The target is an Imm-5-like domain-containing protein from Erysipelotrichaceae.

Target sequence: MAKLRKMLGDVNGQECMDMMHLIDTQSKETLAAWALSYVKEYYTKIYTSSCLNETMNMVKCCLEKEITVKELKPYLKTARDDVKTINDPVDVAASRAIATACAILQTPSNALGFLFYGAAATAYHEAGTEAEQAVYEEYGRNEFCRAYRSLKQVAIENEEHPVNIKWRC

Starting minibinder sequence: MSEKEQIYNALKKFLKEFFGEDIEIEDYTLSQLQIMLPMAADYAEDEGSKEFLKKALEEQGIDSKEVFGE

This is the structural model for those sequences.
Amino acid sequence: MAKLRKMLGDVNGQECMDMMHLIDTQSKETLAAWALSYVKEYYTKIYTSSCLNETMNMVKCCLEKEITVKELKPYLKTARDDVKTINDPVDVAASRAIATACAILQTPSNALGFLFYGAAATAYHEAGTEAEQAVYEEYGRNEFCRAYRSLKQVAIENEEHPVNIKWRC
Amino acid sequence: MSEKEQIYNALKKFLKEFFGEDIEIEDYTLSQLQIMLPMAADYAEDEGSKEFLKKALEEQGIDSKEVFGE
């Protein structure tokens, strides 16, 4: 049996490229707020934990300027470390997606990166872990398409401080 | 050595050092490893982590200036 991939999605696919370009027009604050709402809508129903819930709350506090990014960092590390205690591969994928999304204020390129894990979580949750690779590839395309539409709905025209990410493609 | 192997080796060292995470090459496609490079570079904001990643990249023959946009 082939080992499950930890990420799904095709970076060279149009859906991912469109997402990359849209992300580049937005500030890290817009992206972090969007991603927080996105994981709460789509990934926490697959798996969450008290650790991840606390981390998401601290991201919200950081967005509201109640704490600094420096003060947020210990929570981000705890969320990353907590993923290592999880055995179910579907739960691991969802946890990685949420933890990665929570770190966008520290690491803005995570605004694309968390979707690869989220695509895996969604695919494995809905189709199981023994589906054909073509099924997983379709879930990957659909996830980036869904994410693009979601971000587009809240994207701000002419952001003052858009992210400056050096994509390698 | 393939481009996939070169990128994987650099990321393996970086992720083990800063995240305590072991990755396996078969868990990713080439394009996924390629996108993980800017994520690692974006994370590596202080001089220590930046120098570590640059060294890991150069050991694999990857132009660190290209990865950091310098």

All structures and outcomes here are in silico predictions, computed from a model of the interface rather than measured.

The first candidate, M39K, underperforms the starting design in silico by a wide margin. M39, in the binder's second helix, lies against target S109 and G113, and with lysine there the complex cannot be modelled reliably. These small target residues probably leave a shallow surface that a neutral, flexible side chain can cover but a charged one cannot. The starting design remains the running best.

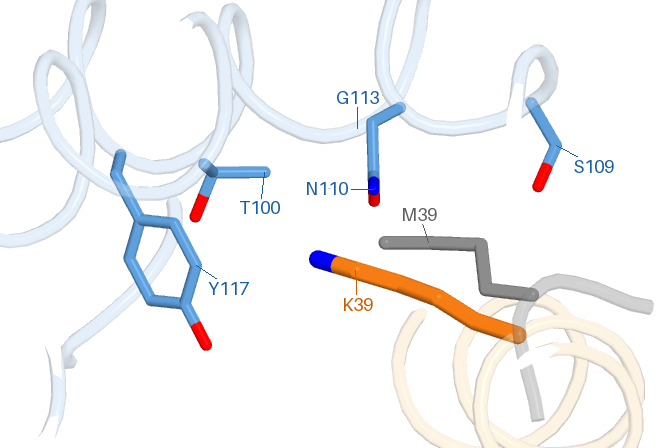
M39K is shown near target S109, N110 and G113, with the old side chain in gray, the new one in orange and target residues in blue. In every panel, a dashed line is a polar contact in that particular model; a bond that most other predictions lack is treated as absent in the text.

D46E/E66K is predicted to strengthen binding greatly. Neither original residue has a persistent target contact. E46, in the second helix, reaches target K73 and Q106 and forms a salt bridge with K73, while K66, in the fourth helix, meets target C169. Binder E47 also gains a salt bridge with K73 and a hydrogen bond to Q106, although binder E45 loses its K73 bridge and binder Y28 its backbone hydrogen bond to target R5. Glutamate's extra reach plausibly helps, but the gain belongs to the pair. Both substitutions enter the running best.

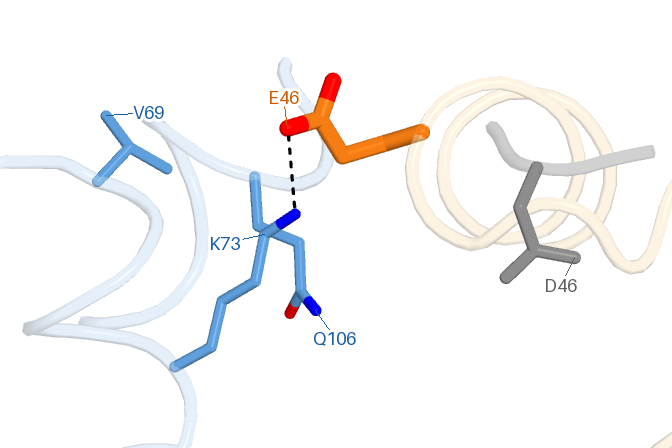
D46E is shown with target V69, K73 and Q106, the old binder superimposed on the new pose.

For Q32I, the predicted effect is strongly negative. Q32, in the second helix, contacts target M7 and F116 and hydrogen-bonds to the backbone of G9, whereas isoleucine only grazes target V11. Binder M36 also loses target M7, and binder F19 its backbone hydrogen bond to target K84. A branched hydrocarbon may fit poorly beside the polar backbone of this target loop.

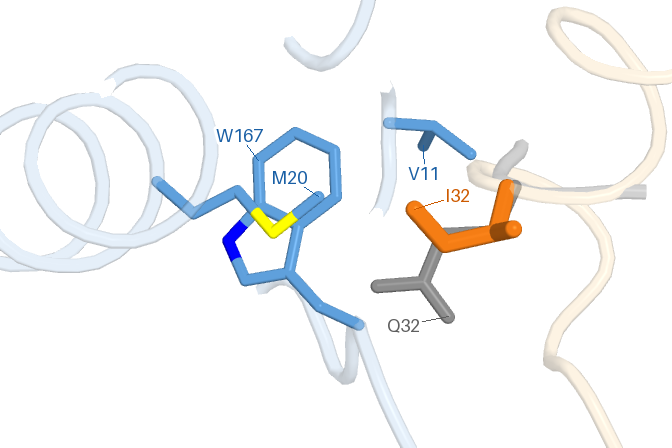
Q32I is shown with target V11, M20 and W167, the old binder superimposed on the new pose.

E46T ranks lower than the running best. Threonine makes only marginal contact with target K73 and Q106, the salt bridge from this position disappears, and binder I35 loses target L112. Because K66 is still present, this result suggests that the long acidic side chain at position 46 contributes in its own right.

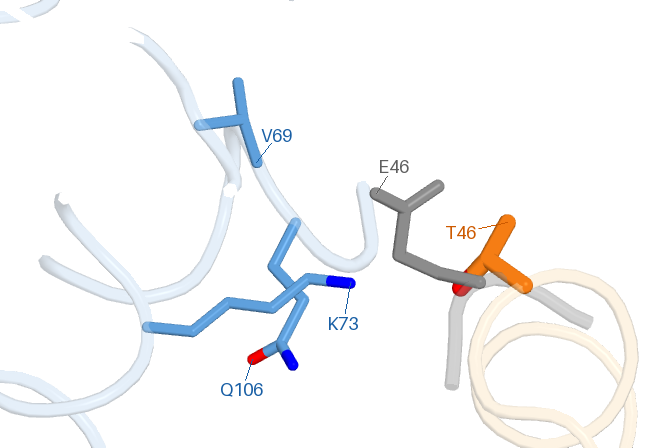
E46T is shown with target V69, K73 and Q106.

Y28W is computed to be highly unfavorable. Y28, in the loop before the binder's second helix, rests against target K6 and M7, and the tryptophan candidate yields no dependable binding geometry. The larger ring may not fit there, although no reliable contacts are available to test that explanation.

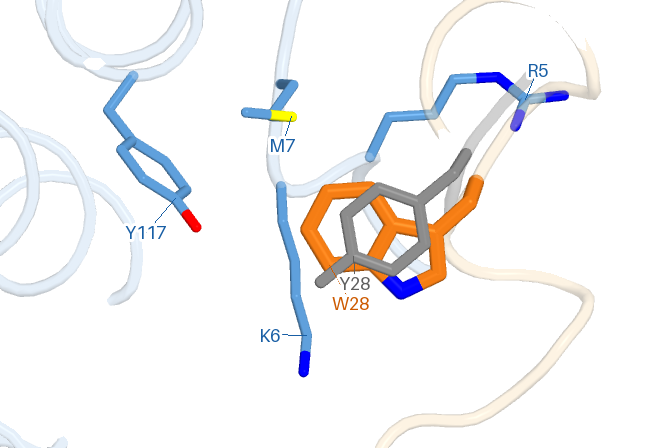
Y28W is shown with target R5, K6, M7 and Y117.

Y43K is predicted to weaken binding substantially. The tyrosine, in the second helix, lies against target Q106 and T107, while lysine merely brushes T107 and N110. Binder E21 also loses its salt bridge with target R96, and binder E47 some of its packing against K73. A thin, charged chain is probably a poor replacement for the broad surface of an aromatic ring.

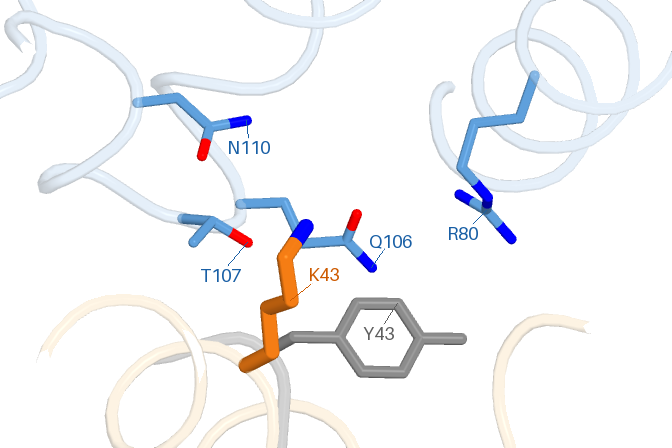
Y43K is shown with target R80, Q106, T107 and N110.

Q32W ranks far lower than the running best. The glutamine's contacts with target M7, G9 and F116 give way to a complex whose arrangement is uncertain. Together with Q32I, this suggests that the site disfavors bulky hydrophobic groups, even with methionine and phenylalanine nearby.

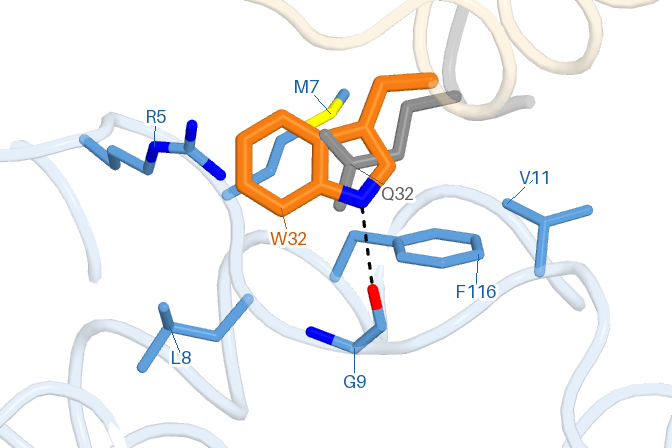
Q32W is shown with target M7, L8, G9, V11 and F116.

The predicted effect of D42V/Y43T is also strongly negative. Binder D42 contacts target T107 and P108 and hydrogen-bonds to both the backbone and side chain of S109, while neighboring Y43 covers Q106 and T107. The candidate has no reliably modelled pose. Valine's side chain cannot accept hydrogen bonds, threonine lacks the ring, and both are beta-branched residues that tend to destabilize helices. Either substitution could be responsible.

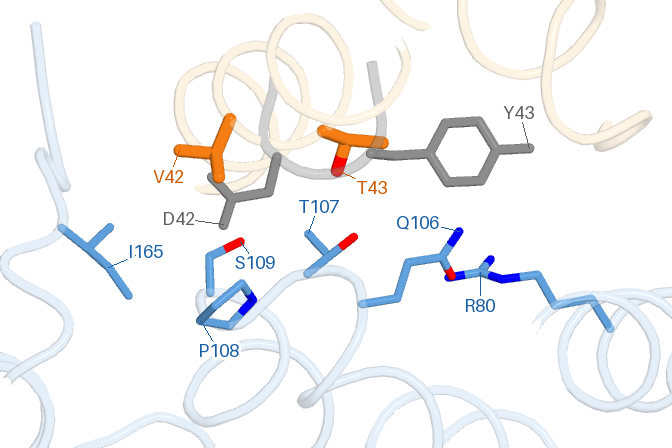
D42V/Y43T is shown with target Q106, T107, P108 and S109.

D27E leaves predicted binding essentially unchanged. In this binder loop, either acid contacts target K6 and forms a salt bridge with it. The candidate adds backbone hydrogen bonds from E27 to K6 and from binder E26 to target R5, without a clear benefit. The site appears to accept either length of acidic side chain, and the running best keeps D27.

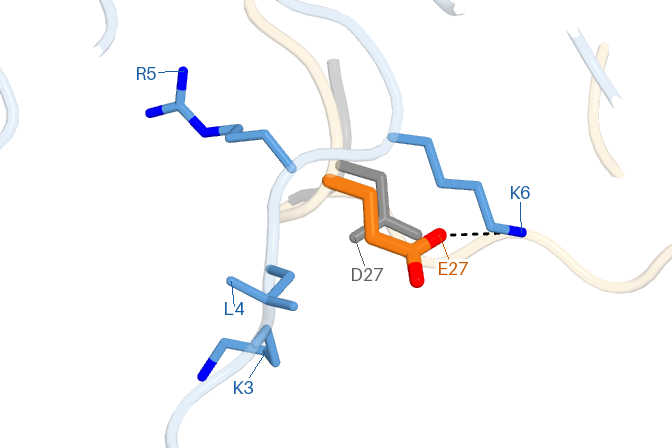
D27E is shown with target K3, L4, R5 and K6.

I35L underperforms markedly in silico. I35, in the second helix, occupies a hydrophobic patch formed by target V11, M20, L112, F116 and W167. Leucine retains these partners except M20, while binder Y28 loses target K6 and binder M36 loses target M7. The two isomers differ in where they branch, so the result suggests that shape matters here as well as hydrophobicity, perhaps by setting how the helix sits.

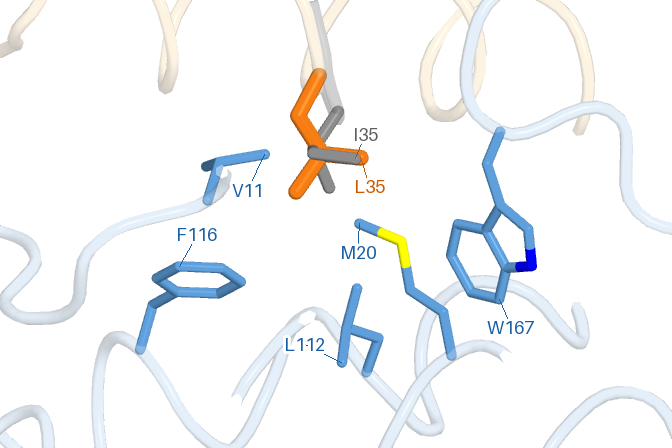
I35L is shown with target V11, M20, L112, F116 and W167.

F19Y/Y28L is predicted to weaken binding sharply. F19, in the binder's first helix, lies against target R80 and hydrogen-bonds through its backbone to K84, while Y28 contacts target K6 and M7. The candidate cannot be placed on the target with confidence. One substitution adds a hydroxyl and the other removes an aromatic ring, and their effects cannot be separated.

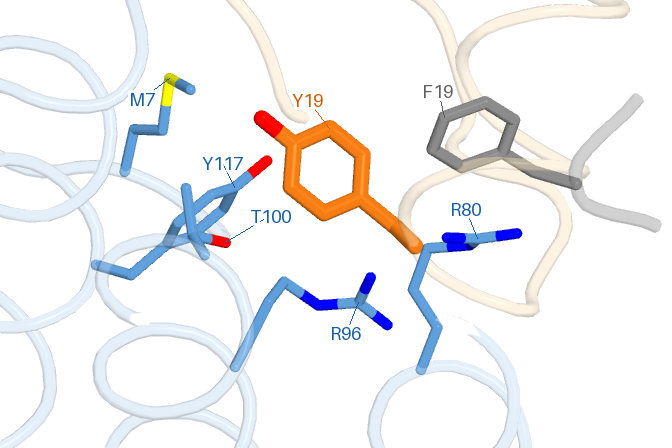
F19Y is shown with target M7, R80, R96, T100 and Y117, the variant superimposed on the earlier design's pose.

D42E outperforms the running best in silico. Glutamate preserves the hydrogen bonds to the backbone and side chain of target S109, and its packing shifts from T107 and P108 to T107 and S109. Elsewhere, binder P38 gains target C169, while binder Y28 loses K6 and binder I35 loses L112 and W167. The longer acid may reach S109 more comfortably, but this mixed exchange of contacts does not clearly explain the gain. E42 is carried forward.

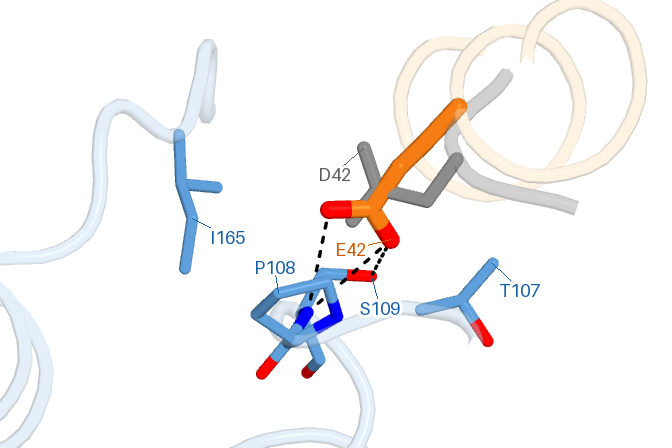
D42E is shown with target T107, P108, S109 and I165.

S31M/K66R is computed to be unfavorable. In the second helix, methionine keeps the serine's contact with target V11 and extends to N12. In the fourth, arginine barely reaches target C169, which lysine contacts. The added contact does not yield a net benefit, and the decline cannot be assigned to either substitution alone.

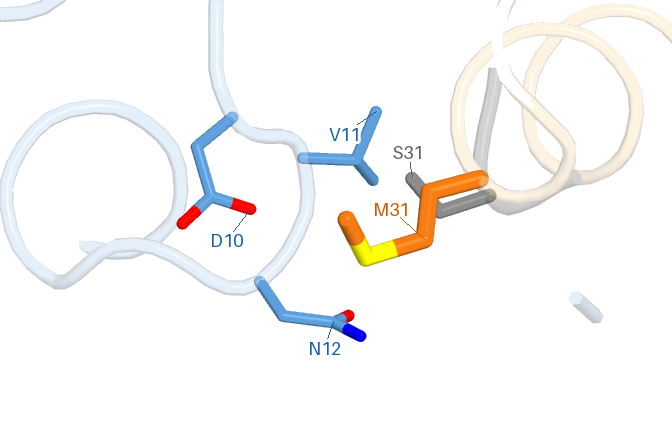
S31M is shown with target D10, V11 and N12.

F19A/Q32W ranks far lower than the running best. Alanine removes the ring that meets target R80, tryptophan replaces the amide beside target M7 and G9, and no trustworthy pose emerges. Q32W was already highly unfavorable in silico on its own, so this candidate says little about F19A.

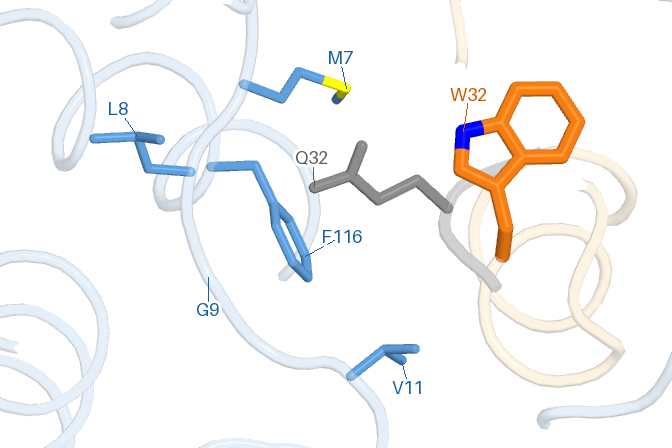
Q32W is shown with target M7, L8, G9, V11 and F116.

For E26K, the predicted effect is large and negative. E26, in the binder loop, makes only slight contact with target R5. Lysine instead lies against target K3, and binder I35 regains target W167, so the contacts alone do not account for the decline. Electrostatics may, since the substitution turns a negative charge into a positive one beside target K3, R5 and K6.

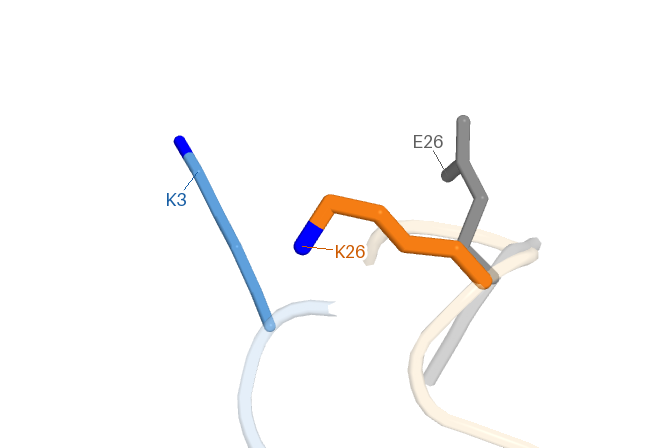
E26K is shown with target K3.

P38V is predicted to strengthen binding. Proline, within the second helix, contacts target W167 and C169, and valine keeps W167 while exchanging C169 for K166. Binder E21 gains packing against target R80 and K84 and a salt bridge with R80, although binder G20 loses a backbone hydrogen bond to K84. Valine offers a compact nonpolar surface and restores the backbone NH that proline lacks, which may give a more regular helix. V38 joins the running best.

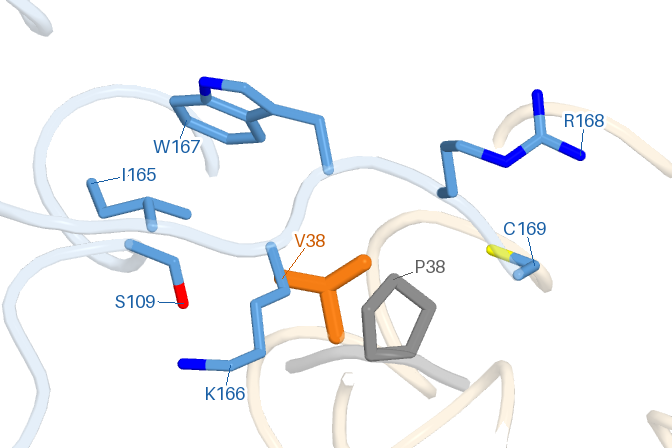
P38V is shown with target K166, W167, R168 and C169.

L15R ranks about level with the running best. In the first helix, leucine only skims target R80, and arginine only skims target Y117. Binder G20 recovers its hydrogen bond to K84, while binder E21 gives up its contacts with R80 and K84. The position appears peripheral, and those E21 contacts seem replaceable. L15 is retained.

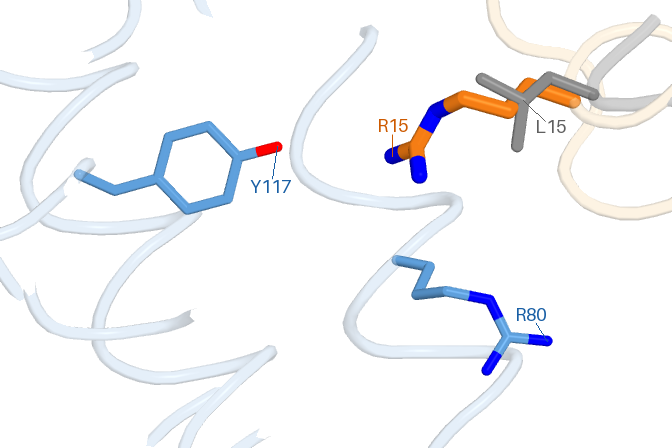
L15R is shown with target R80 and Y117.

Q32N is computed to be roughly neutral. Asparagine keeps target M7 but loses F116 and the hydrogen bond to G9. Binder T29 gains target R5 and binder S31 hydrogen-bonds to the backbone of target V11, while binder I35 loses V11 and binder V38 loses target K166. The G9 bond therefore seems dispensable, and the contrast with isoleucine and tryptophan points to a preference for a modest, polar side chain. The running best keeps Q32.

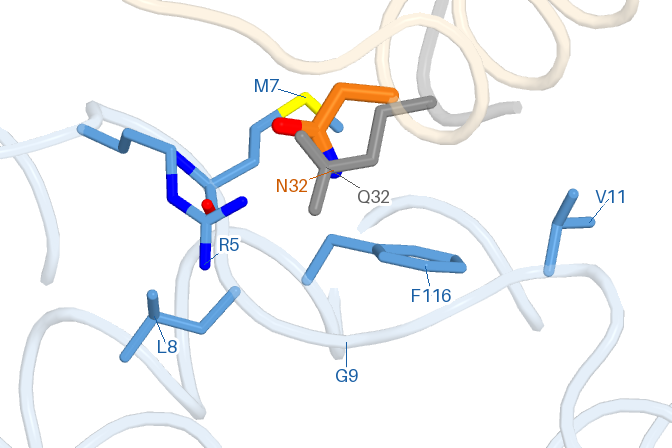
Q32N is shown with target R5, M7, G9, V11 and F116.

E24S makes no appreciable difference in silico. E24, in the binder loop, is at most loosely associated with target K3, and serine has no lasting target contact. This acid apparently contributes little in the current pose, and the substitution is not adopted.

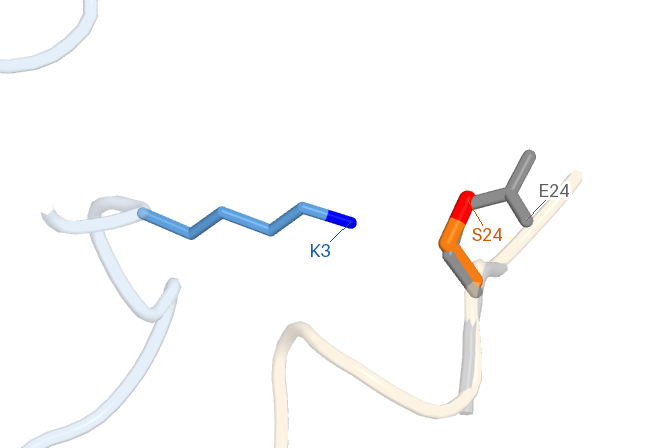
E24S is shown with target K3.

The best design overall carries P38V/D42E/D46E/E66K. It ranks far higher than the starting design, and its interface is modelled with confidence.

Final minibinder sequence: MSEKEQIYNALKKFLKEFFGEDIEIEDYTLSQLQIMLVMAAEYAEEEGSKEFLKKALEEQGIDSKKVFGE

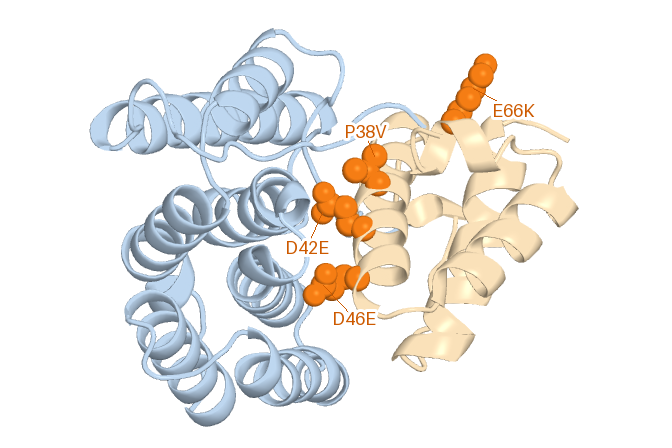
The final complex is shown with the target in pale blue, the binder in pale orange and the side chains that differ from the start as orange spheres.

The predictions favor a binder whose second helix presents well-fitted nonpolar side chains to this target: isoleucine at 35 against target V11, F116 and W167, valine at 38 against K166 and W167, and methionine at 39 over S109, N110 and G113. Further along, they favor glutamate at 42 to hydrogen-bond with target S109, tyrosine at 43 against Q106 and T107, and glutamates at 46 and 47 to pair with K73. K66 accompanies the largest predicted gain, but it is never tested alone and has no persistent contact in the final model.

Toward the target's N-terminus, the predictions favor acids at binder positions 26 and 27, tyrosine at 28 against target K6 and M7, and glutamine or asparagine at 32. Binder F19 and E21 engage target R80, K84 and R96, although their individual importance is untested, and positions 15 and 24 tolerate the substitutions tried. The predictions disfavor lysine at 26, 39 or 43, tryptophan at 28, isoleucine or tryptophan at 32, threonine at 46, and even the conservative change to leucine at 35.